Interviewer: The target is a BLUF domain-containing protein from an unclassified Paracoccus: MECAFLLYKSRTGVQPRSAECSDILASARRRNEELHLSGYLHLEDGQFYQWLEGPEAALNQVAALIEADPRHYDMTYLWRGTQPQRMFGDWHMGFGSADPGTLFDWVVRSGVTVGDVAGFARGLLGFMLAGARQQQG

The starting design is a 70-residue minibinder: DDLEEAYKLLDKKEKESVEEIMEDIRNYDGDLNMDAVKEILYDHYDRPRYGAFAAFFVIQFAKEYLKEQQ

How does it sit on the target?

Designer: Every structure and binding outcome here is a computer prediction, with nothing measured. The binder's third and fourth helices lie against a largely hydrophobic surface, with Tyr42 on target Phe104 and Val108, and Phe53 among target Lys9, Leu78, Val117 and Phe120. Its first helix meets target Val117 through Ala6 and Leu9. Binder Asp11, Glu14 and Arg49 form salt bridges with target Arg11, Lys9 and Asp45, respectively.

Each trial edits the baseline, the best design so far, and its edits carry forward only if the prediction improves.

Interviewer: What does Tyr42Leu/Phe53Val do?

Designer: Predicted affinity is far lower. Leu42 only grazes target Phe104, giving up the tyrosine's contact with Val108 and hydrogen bond to Asp105. Val53 still reaches target Lys9 and Phe120, but not Leu78 or Val117. Two aromatic rings go at once, so their shares of the loss can't be separated.

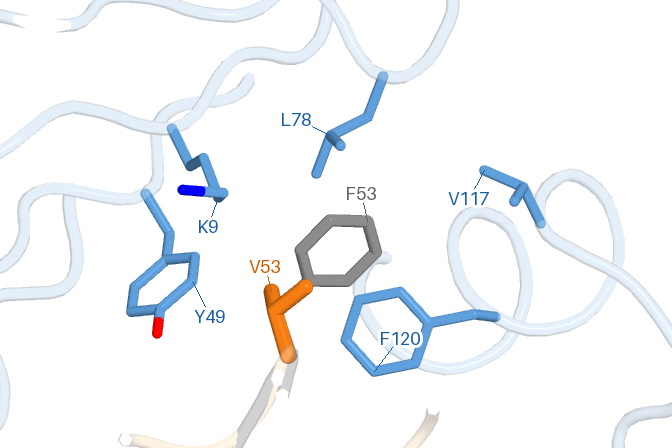
Phe53Val near target Lys9, Leu78, Val117 and Phe120, with the old side chain gray, the new one orange and target residues blue. Here and below, any dashes link polar atoms that lie close in one sampled model; the discussion ignores those that don't recur across predictions.

Interviewer: And Phe53Ile/Phe56Leu?

Designer: The pair underperforms in silico. Ile53 also loses target Leu78 and Val117, while Leu56 keeps target Phe120 and trades Asp116 for Val107. Both remain hydrophobic, but they may cover this surface less well than broad, flat rings.

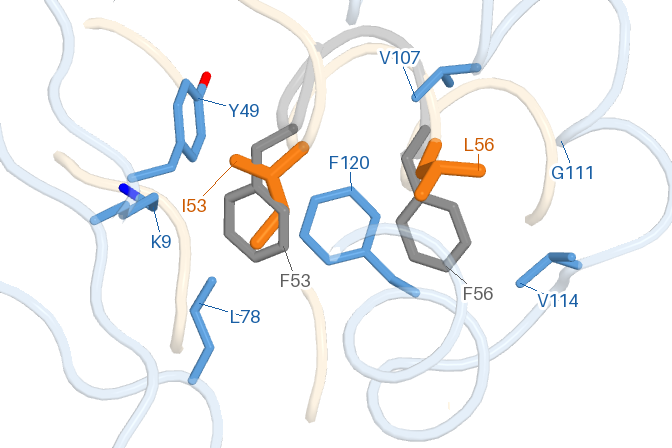
Phe53Ile and Phe56Leu near target Lys9, Leu78, Val107 and Phe120.

Interviewer: How does Lys13Arg fare?

Designer: Predicted affinity is about the same. Like the lysine, Arg13 rests against target Arg11. It adds a hydrogen bond to target Tyr73 but brings two positive charges close together, and those effects may cancel.

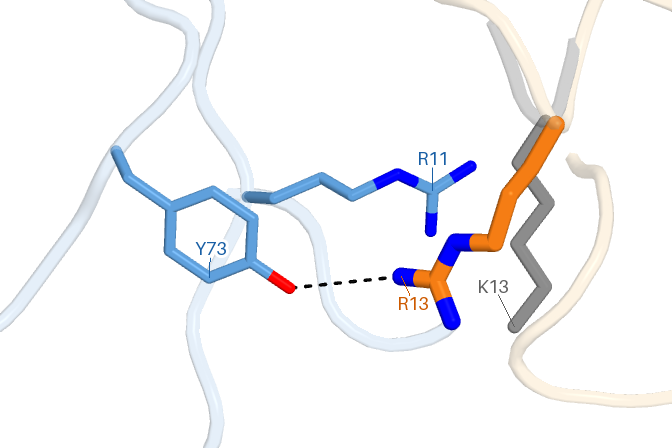
Lys13Arg beside target Arg11 and Tyr73.

Interviewer: What about Glu14Ile/Gln60Met?

Designer: That is expected to reduce affinity. Ile14 cannot form the glutamate's salt bridge with target Lys9 and only brushes the polar residues there. Met60 touches target Gly115 as the glutamine does. The missing charge pair is a plausible cause, though binder Leu9 also loses target Thr76 and Val117.

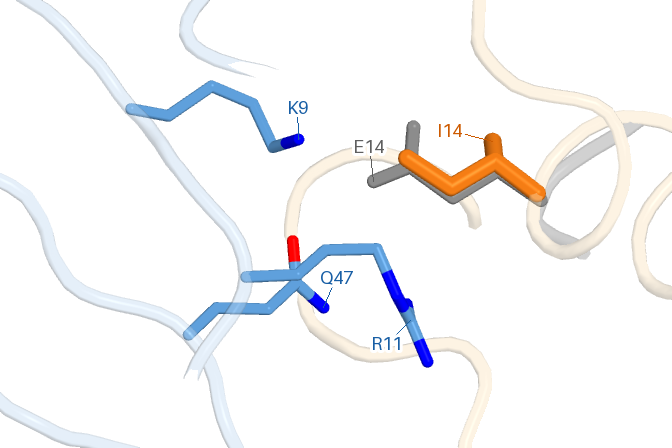
Glu14Ile beside target Lys9, Arg11 and Gln47.

Interviewer: What comes of Ala52Leu/Phe53Tyr?

Designer: It ties with the baseline by the score. Leu52 extends the alanine's contact with target Leu103 to Tyr49 and Phe104. Tyr53 keeps all the phenylalanine's partners and adds a backbone hydrogen bond with target Tyr49. A similar ring seems acceptable here, but the extra contacts bring no net gain.

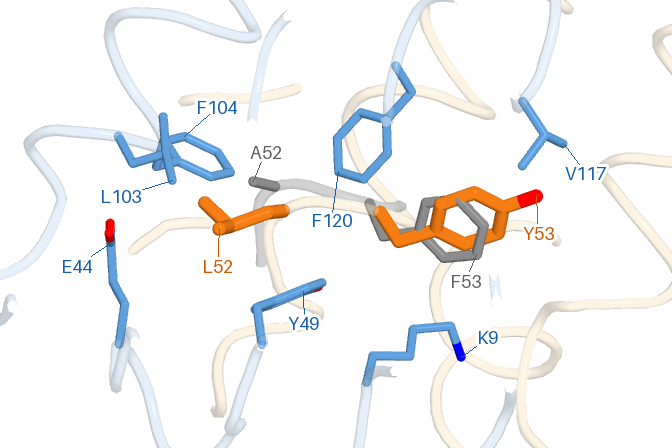
Ala52Leu and Phe53Tyr near target Lys9, Tyr49, Leu103, Phe104 and Phe120.

Interviewer: And Glu14Gln/Ala52Phe?

Designer: It is far inferior by the score. The binder's placement becomes too uncertain to describe new contacts. Gln14 lacks the charge that pairs with target Lys9, and a ring may not fit where Ala52 meets target Leu103. Either or both could be responsible.

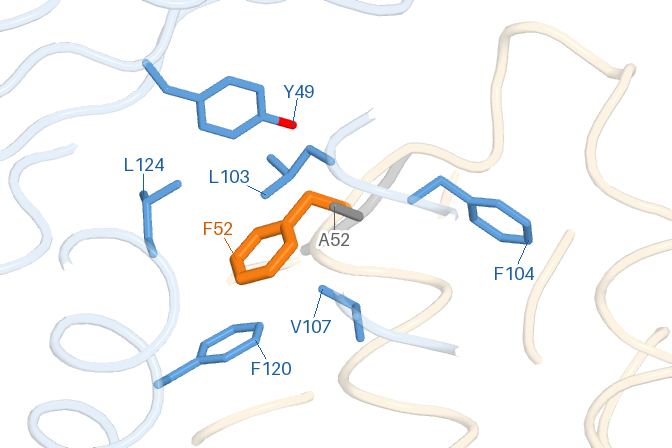
Ala52Phe with target Tyr49, Leu103, Phe104 and Phe120.

Interviewer: What happens with Ile59Glu?

Designer: Affinity is expected to stay much the same. The isoleucine lies against target Val107, whereas the glutamate only skims Val107 and Val108. Burying a charge usually costs energy, so this position is probably exposed enough to accept one.

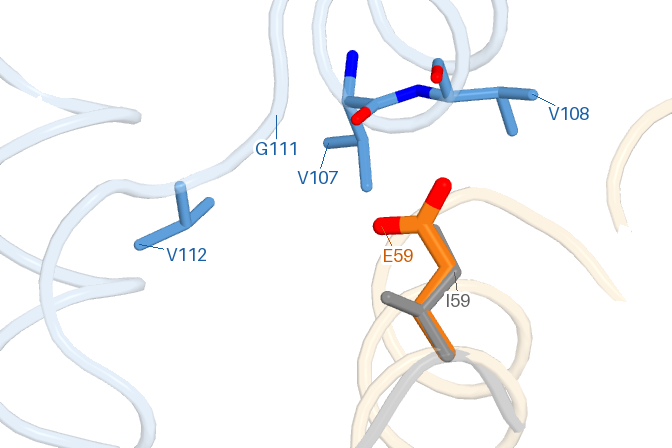
Ile59Glu near target Val107 and Val108.

Interviewer: What is the result of Gly51Gln?

Designer: Predicted affinity is lower. The loop glycine has only glancing contact with target Asp45, Gln47 and Phe104. Gln51 settles against target Gln47, and binder Glu14 gains a hydrogen bond to that residue, but binder Leu9 loses target Val117. The long side chain may shift how the binder sits.

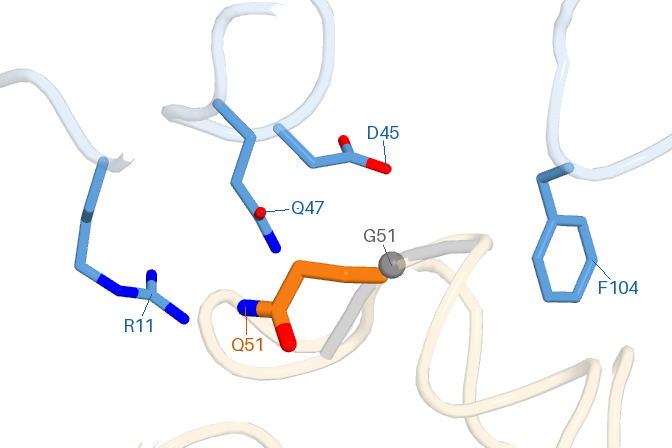
Gly51Gln near target Asp45, Gln47 and Phe104.

Interviewer: How about Asp11Trp/Phe53Trp?

Designer: This is expected to reduce affinity sharply. Trp11 gives up the salt bridge with target Arg11 and finds no lasting partner. Trp53 gains target Tyr49 but loses Val117, and binder Leu9, Lys13 and Phe56 each lose a contact. The missing bridge, an oversized ring or both may unsettle the interface.

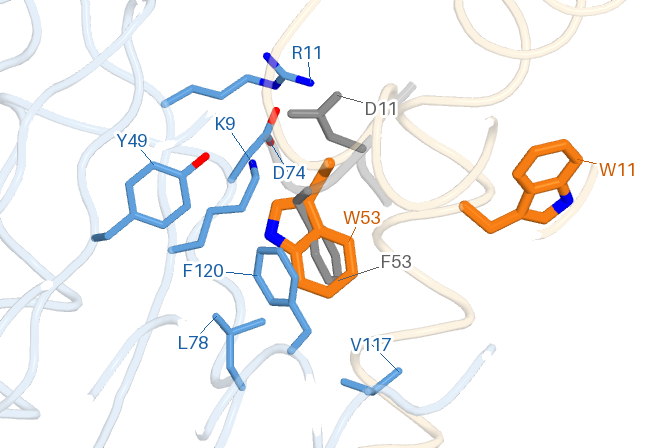
Asp11Trp and Phe53Trp near target Arg11, Tyr49, Asp74 and Phe120.

Interviewer: What does Ala6Asn do?

Designer: It outperforms the baseline in silico and carries forward. Asn6, in the first helix, touches target Val117 just as the alanine does. Its amide can form hydrogen bonds, but none to the target appears in this model, so the contacts don't explain the gain.

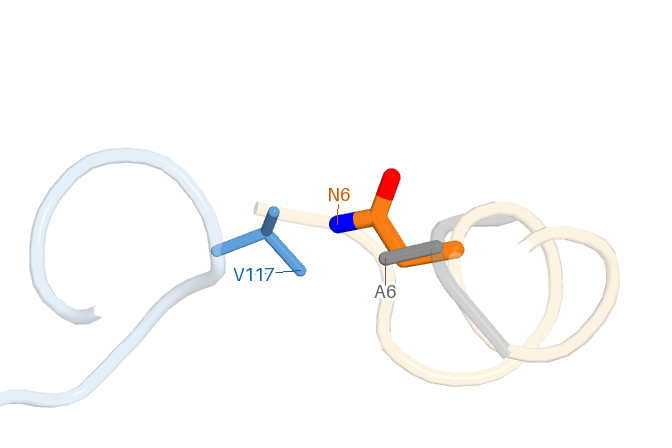
Ala6Asn beside target Val117.

Interviewer: And Gly51Arg/Phe53His on that baseline?

Designer: The pair is inferior by the score. Arg51 makes a salt bridge with target Asp45. His53 hydrogen-bonds to target Lys9 and keeps Phe120, but loses Leu78 and Val117, and binder Asn6 and Leu9 lose that valine too. The new polar bonds seem not to make up for the hydrophobic contact lost.

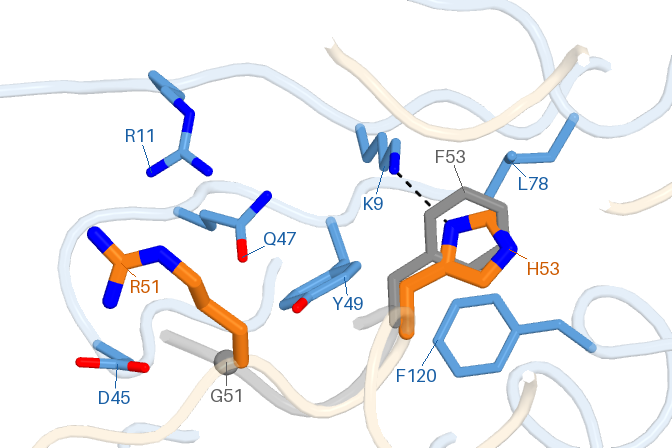
Gly51Arg and Phe53His near target Lys9, Asp45, Leu78 and Phe120.

Interviewer: How does Tyr50Val compare?

Designer: It is level with the baseline in silico. The valine touches target Phe104 as the tyrosine does, while binder Arg49 gains a salt bridge with target Asp99 and binder Leu41 loses target Val108. This loop position apparently needs no ring.

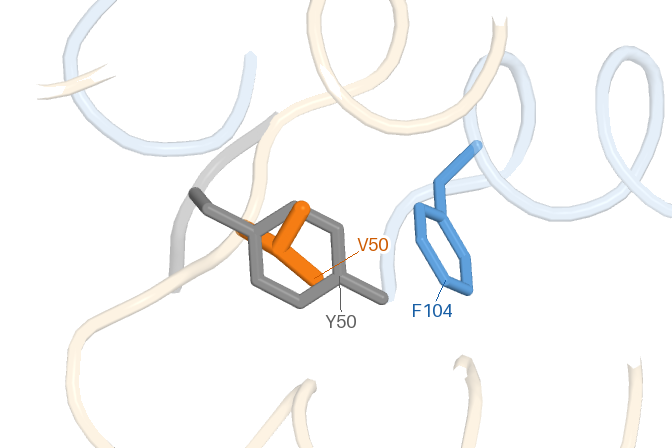
Tyr50Val beside target Phe104.

Interviewer: What about Leu9Pro/Tyr50Phe?

Designer: Predicted affinity is lower. Phe50 preserves the contact with target Phe104, but Pro9 only skims target Thr76 and Val117, which the leucine sits against. Binder Asn6 also loses that valine. Proline lacks a backbone NH and can distort a helix, making it the likelier cause, though it isn't tested alone.

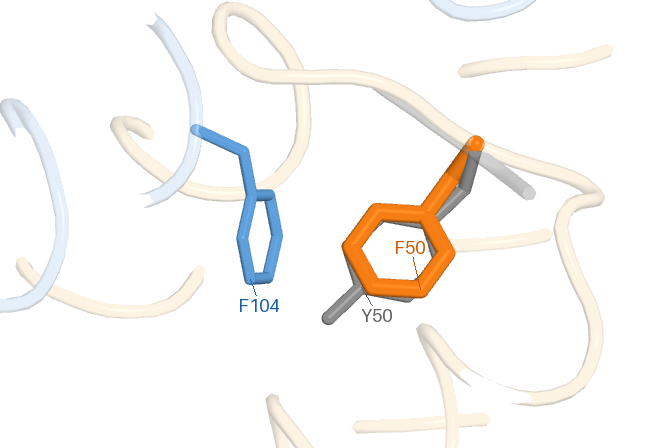
Tyr50Phe beside target Phe104.

Interviewer: What comes of Ala52Ile?

Designer: It underperforms in silico. Beyond the alanine's partner, target Leu103, the isoleucine reaches Glu44, Tyr49, Phe104, Val107 and Phe120. Yet binder Asn6, Asp11 and Phe56 each lose a contact. Since leucine is tolerated here alongside Tyr53, the trouble may be isoleucine's branching next to the backbone more than its size.

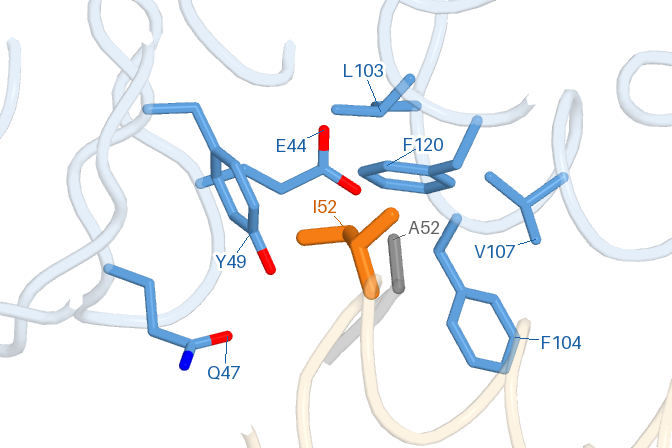
Ala52Ile among target Glu44, Tyr49, Leu103, Phe104, Val107 and Phe120.

Interviewer: And Asn6Ile/Gly51Asn?

Designer: Predicted affinity hardly moves. Ile6 has only light contact with target Gly115, Asp116 and Val117, looser than the asparagine's fit on that valine. Asn51 adds a hydrogen bond to target Gln47, while binder Arg49 loses its salt bridge with target Asp45. Gains and losses may balance, and the baseline keeps Asn6 and Gly51.

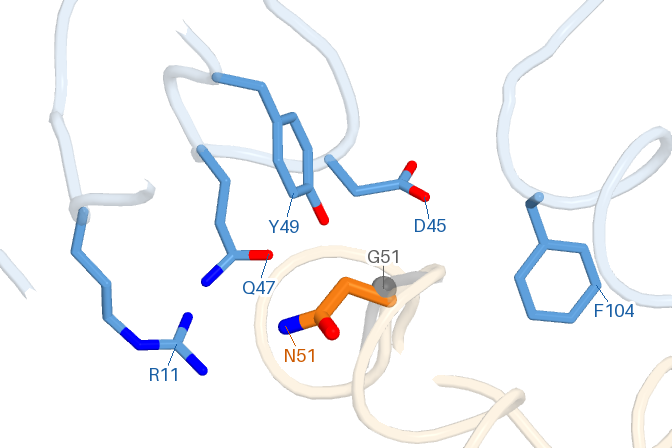
Gly51Asn near target Asp45, Gln47 and Phe104.

Interviewer: What does Lys13Met/Tyr42Ala do?

Designer: The pair matches the baseline by the score. Met13 keeps the contact with target Arg11 without the positive charge. Ala42 gives up all the tyrosine's contacts in this baseline, with target Phe104, Asp105, Val108 and Arg109. Either the tyrosine matters less than it appears to, or the methionine and new hydrogen bonds elsewhere compensate.

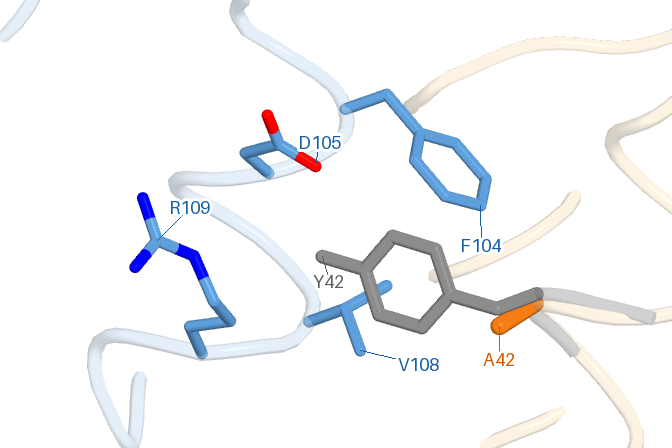
Tyr42Ala near target Phe104, Asp105, Val108 and Arg109.

Interviewer: How does Leu9Ala/Tyr42Ile fare?

Designer: It is expected to reduce affinity. Ala9 scarcely reaches target Thr76 and Val117, Ile42 keeps none of the tyrosine's contacts, and binder Arg49 loses its bridge to target Asp45. Because the previous trial tolerates losing the tyrosine, the shortened side chain at binder position 9 is a reasonable suspect, though unproven.

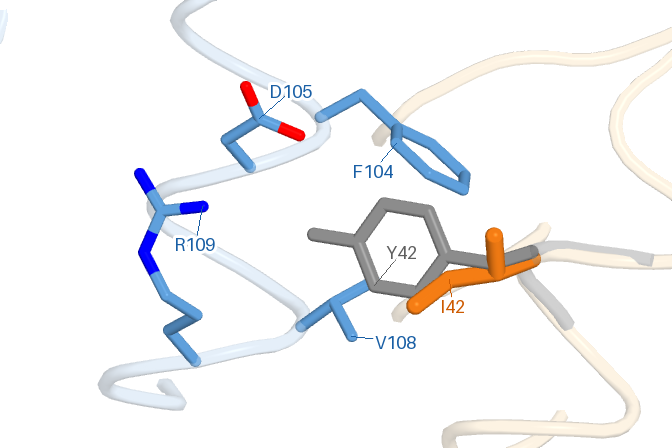
Tyr42Ile near target Phe104, Asp105, Val108 and Arg109.

Interviewer: What about Leu9Val/Phe57Tyr?

Designer: Predicted affinity is higher, and both edits carry forward. Val9 keeps target Val117 and trades Thr76 for Lys9, where it also forms a backbone hydrogen bond. Tyr57 loses the phenylalanine's contact with target Val117 and has no regular partner. Binder Asn6 now hydrogen-bonds to the backbone of target Gly115. The first helix may be better seated, but neither edit can take the credit alone.

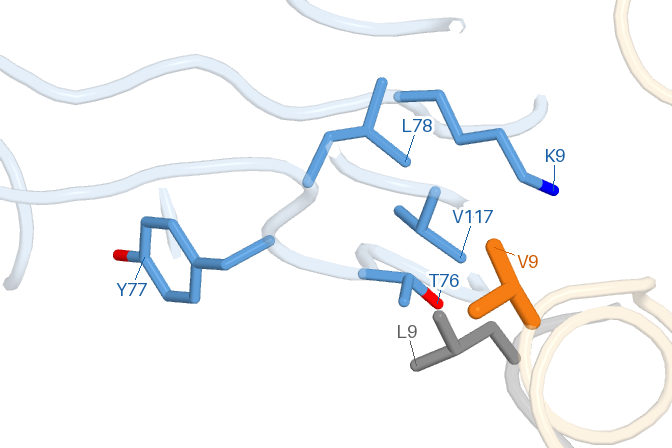
Leu9Val near target Lys9, Thr76, Leu78 and Val117.

Interviewer: And Lys13Arg on this baseline?

Designer: No real change in affinity is expected. The arginine keeps the lysine's contact with target Arg11 and again brings like charges close, this time without the hydrogen bond to target Tyr73. Lys13 stays.

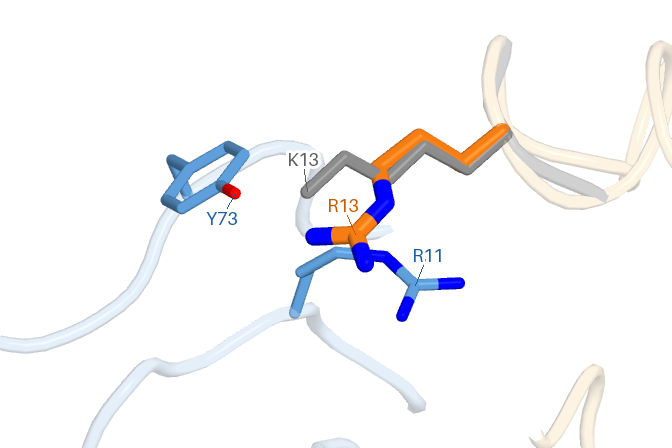
Lys13Arg beside target Arg11 and Tyr73.

Interviewer: Which design is best overall?

Designer: The one carrying Ala6Asn/Leu9Val/Phe57Tyr: DDLEENYKVLDKKEKESVEEIMEDIRNYDGDLNMDAVKEILYDHYDRPRYGAFAAFYVIQFAKEYLKEQQ

Its predicted affinity is far higher than the starting design's, and its interface is modelled with confidence.

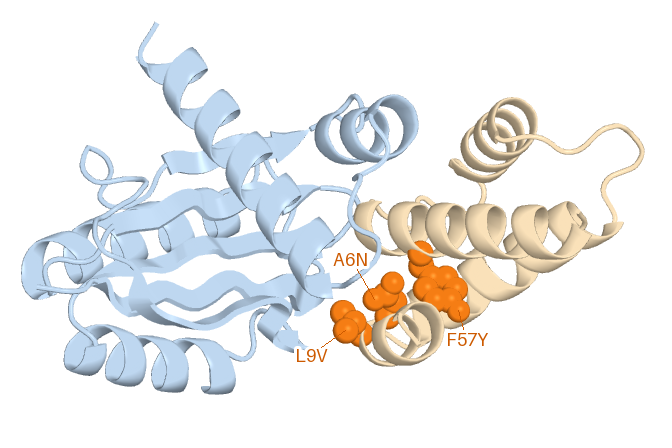
The whole final complex, with the target pale blue, the binder pale orange and side chains that differ from the start as orange spheres.

Interviewer: So what does this target want from a binder?

Designer: The predictions favor moderately sized aromatic rings at binder positions 53 and 56, against target Phe120. Phenylalanine suits both, and tyrosine seems acceptable at 53. Designs with valine, isoleucine, histidine or tryptophan at 53 all fall behind, though always alongside another edit. Keeping binder Asp11 and Glu14 opposite target Arg11 and Lys9 is also favored, with the same caveat.

In the first helix, the preference is for Asn6 near the backbone of target Gly115 and Val117, and for Val9, paired with Tyr57, against target Lys9 and Val117. Proline and alanine at binder position 9 appear only in designs with lower predicted affinity.

Small residues are the safer choice at binder positions 51 and 52, where Gln51 and Ile52 each lower predicted affinity despite adding contacts. Binder Tyr42, Tyr45 and Tyr50 cover target Phe104, although Tyr45 is untested and the other two can be replaced in some settings. Binder positions 13 and 59 also look tolerant. Overall, the predictions favor keeping the central rings and the salt bridges to target Lys9 and Arg11, refining the first helix, and avoiding bulk added merely to touch more of the target.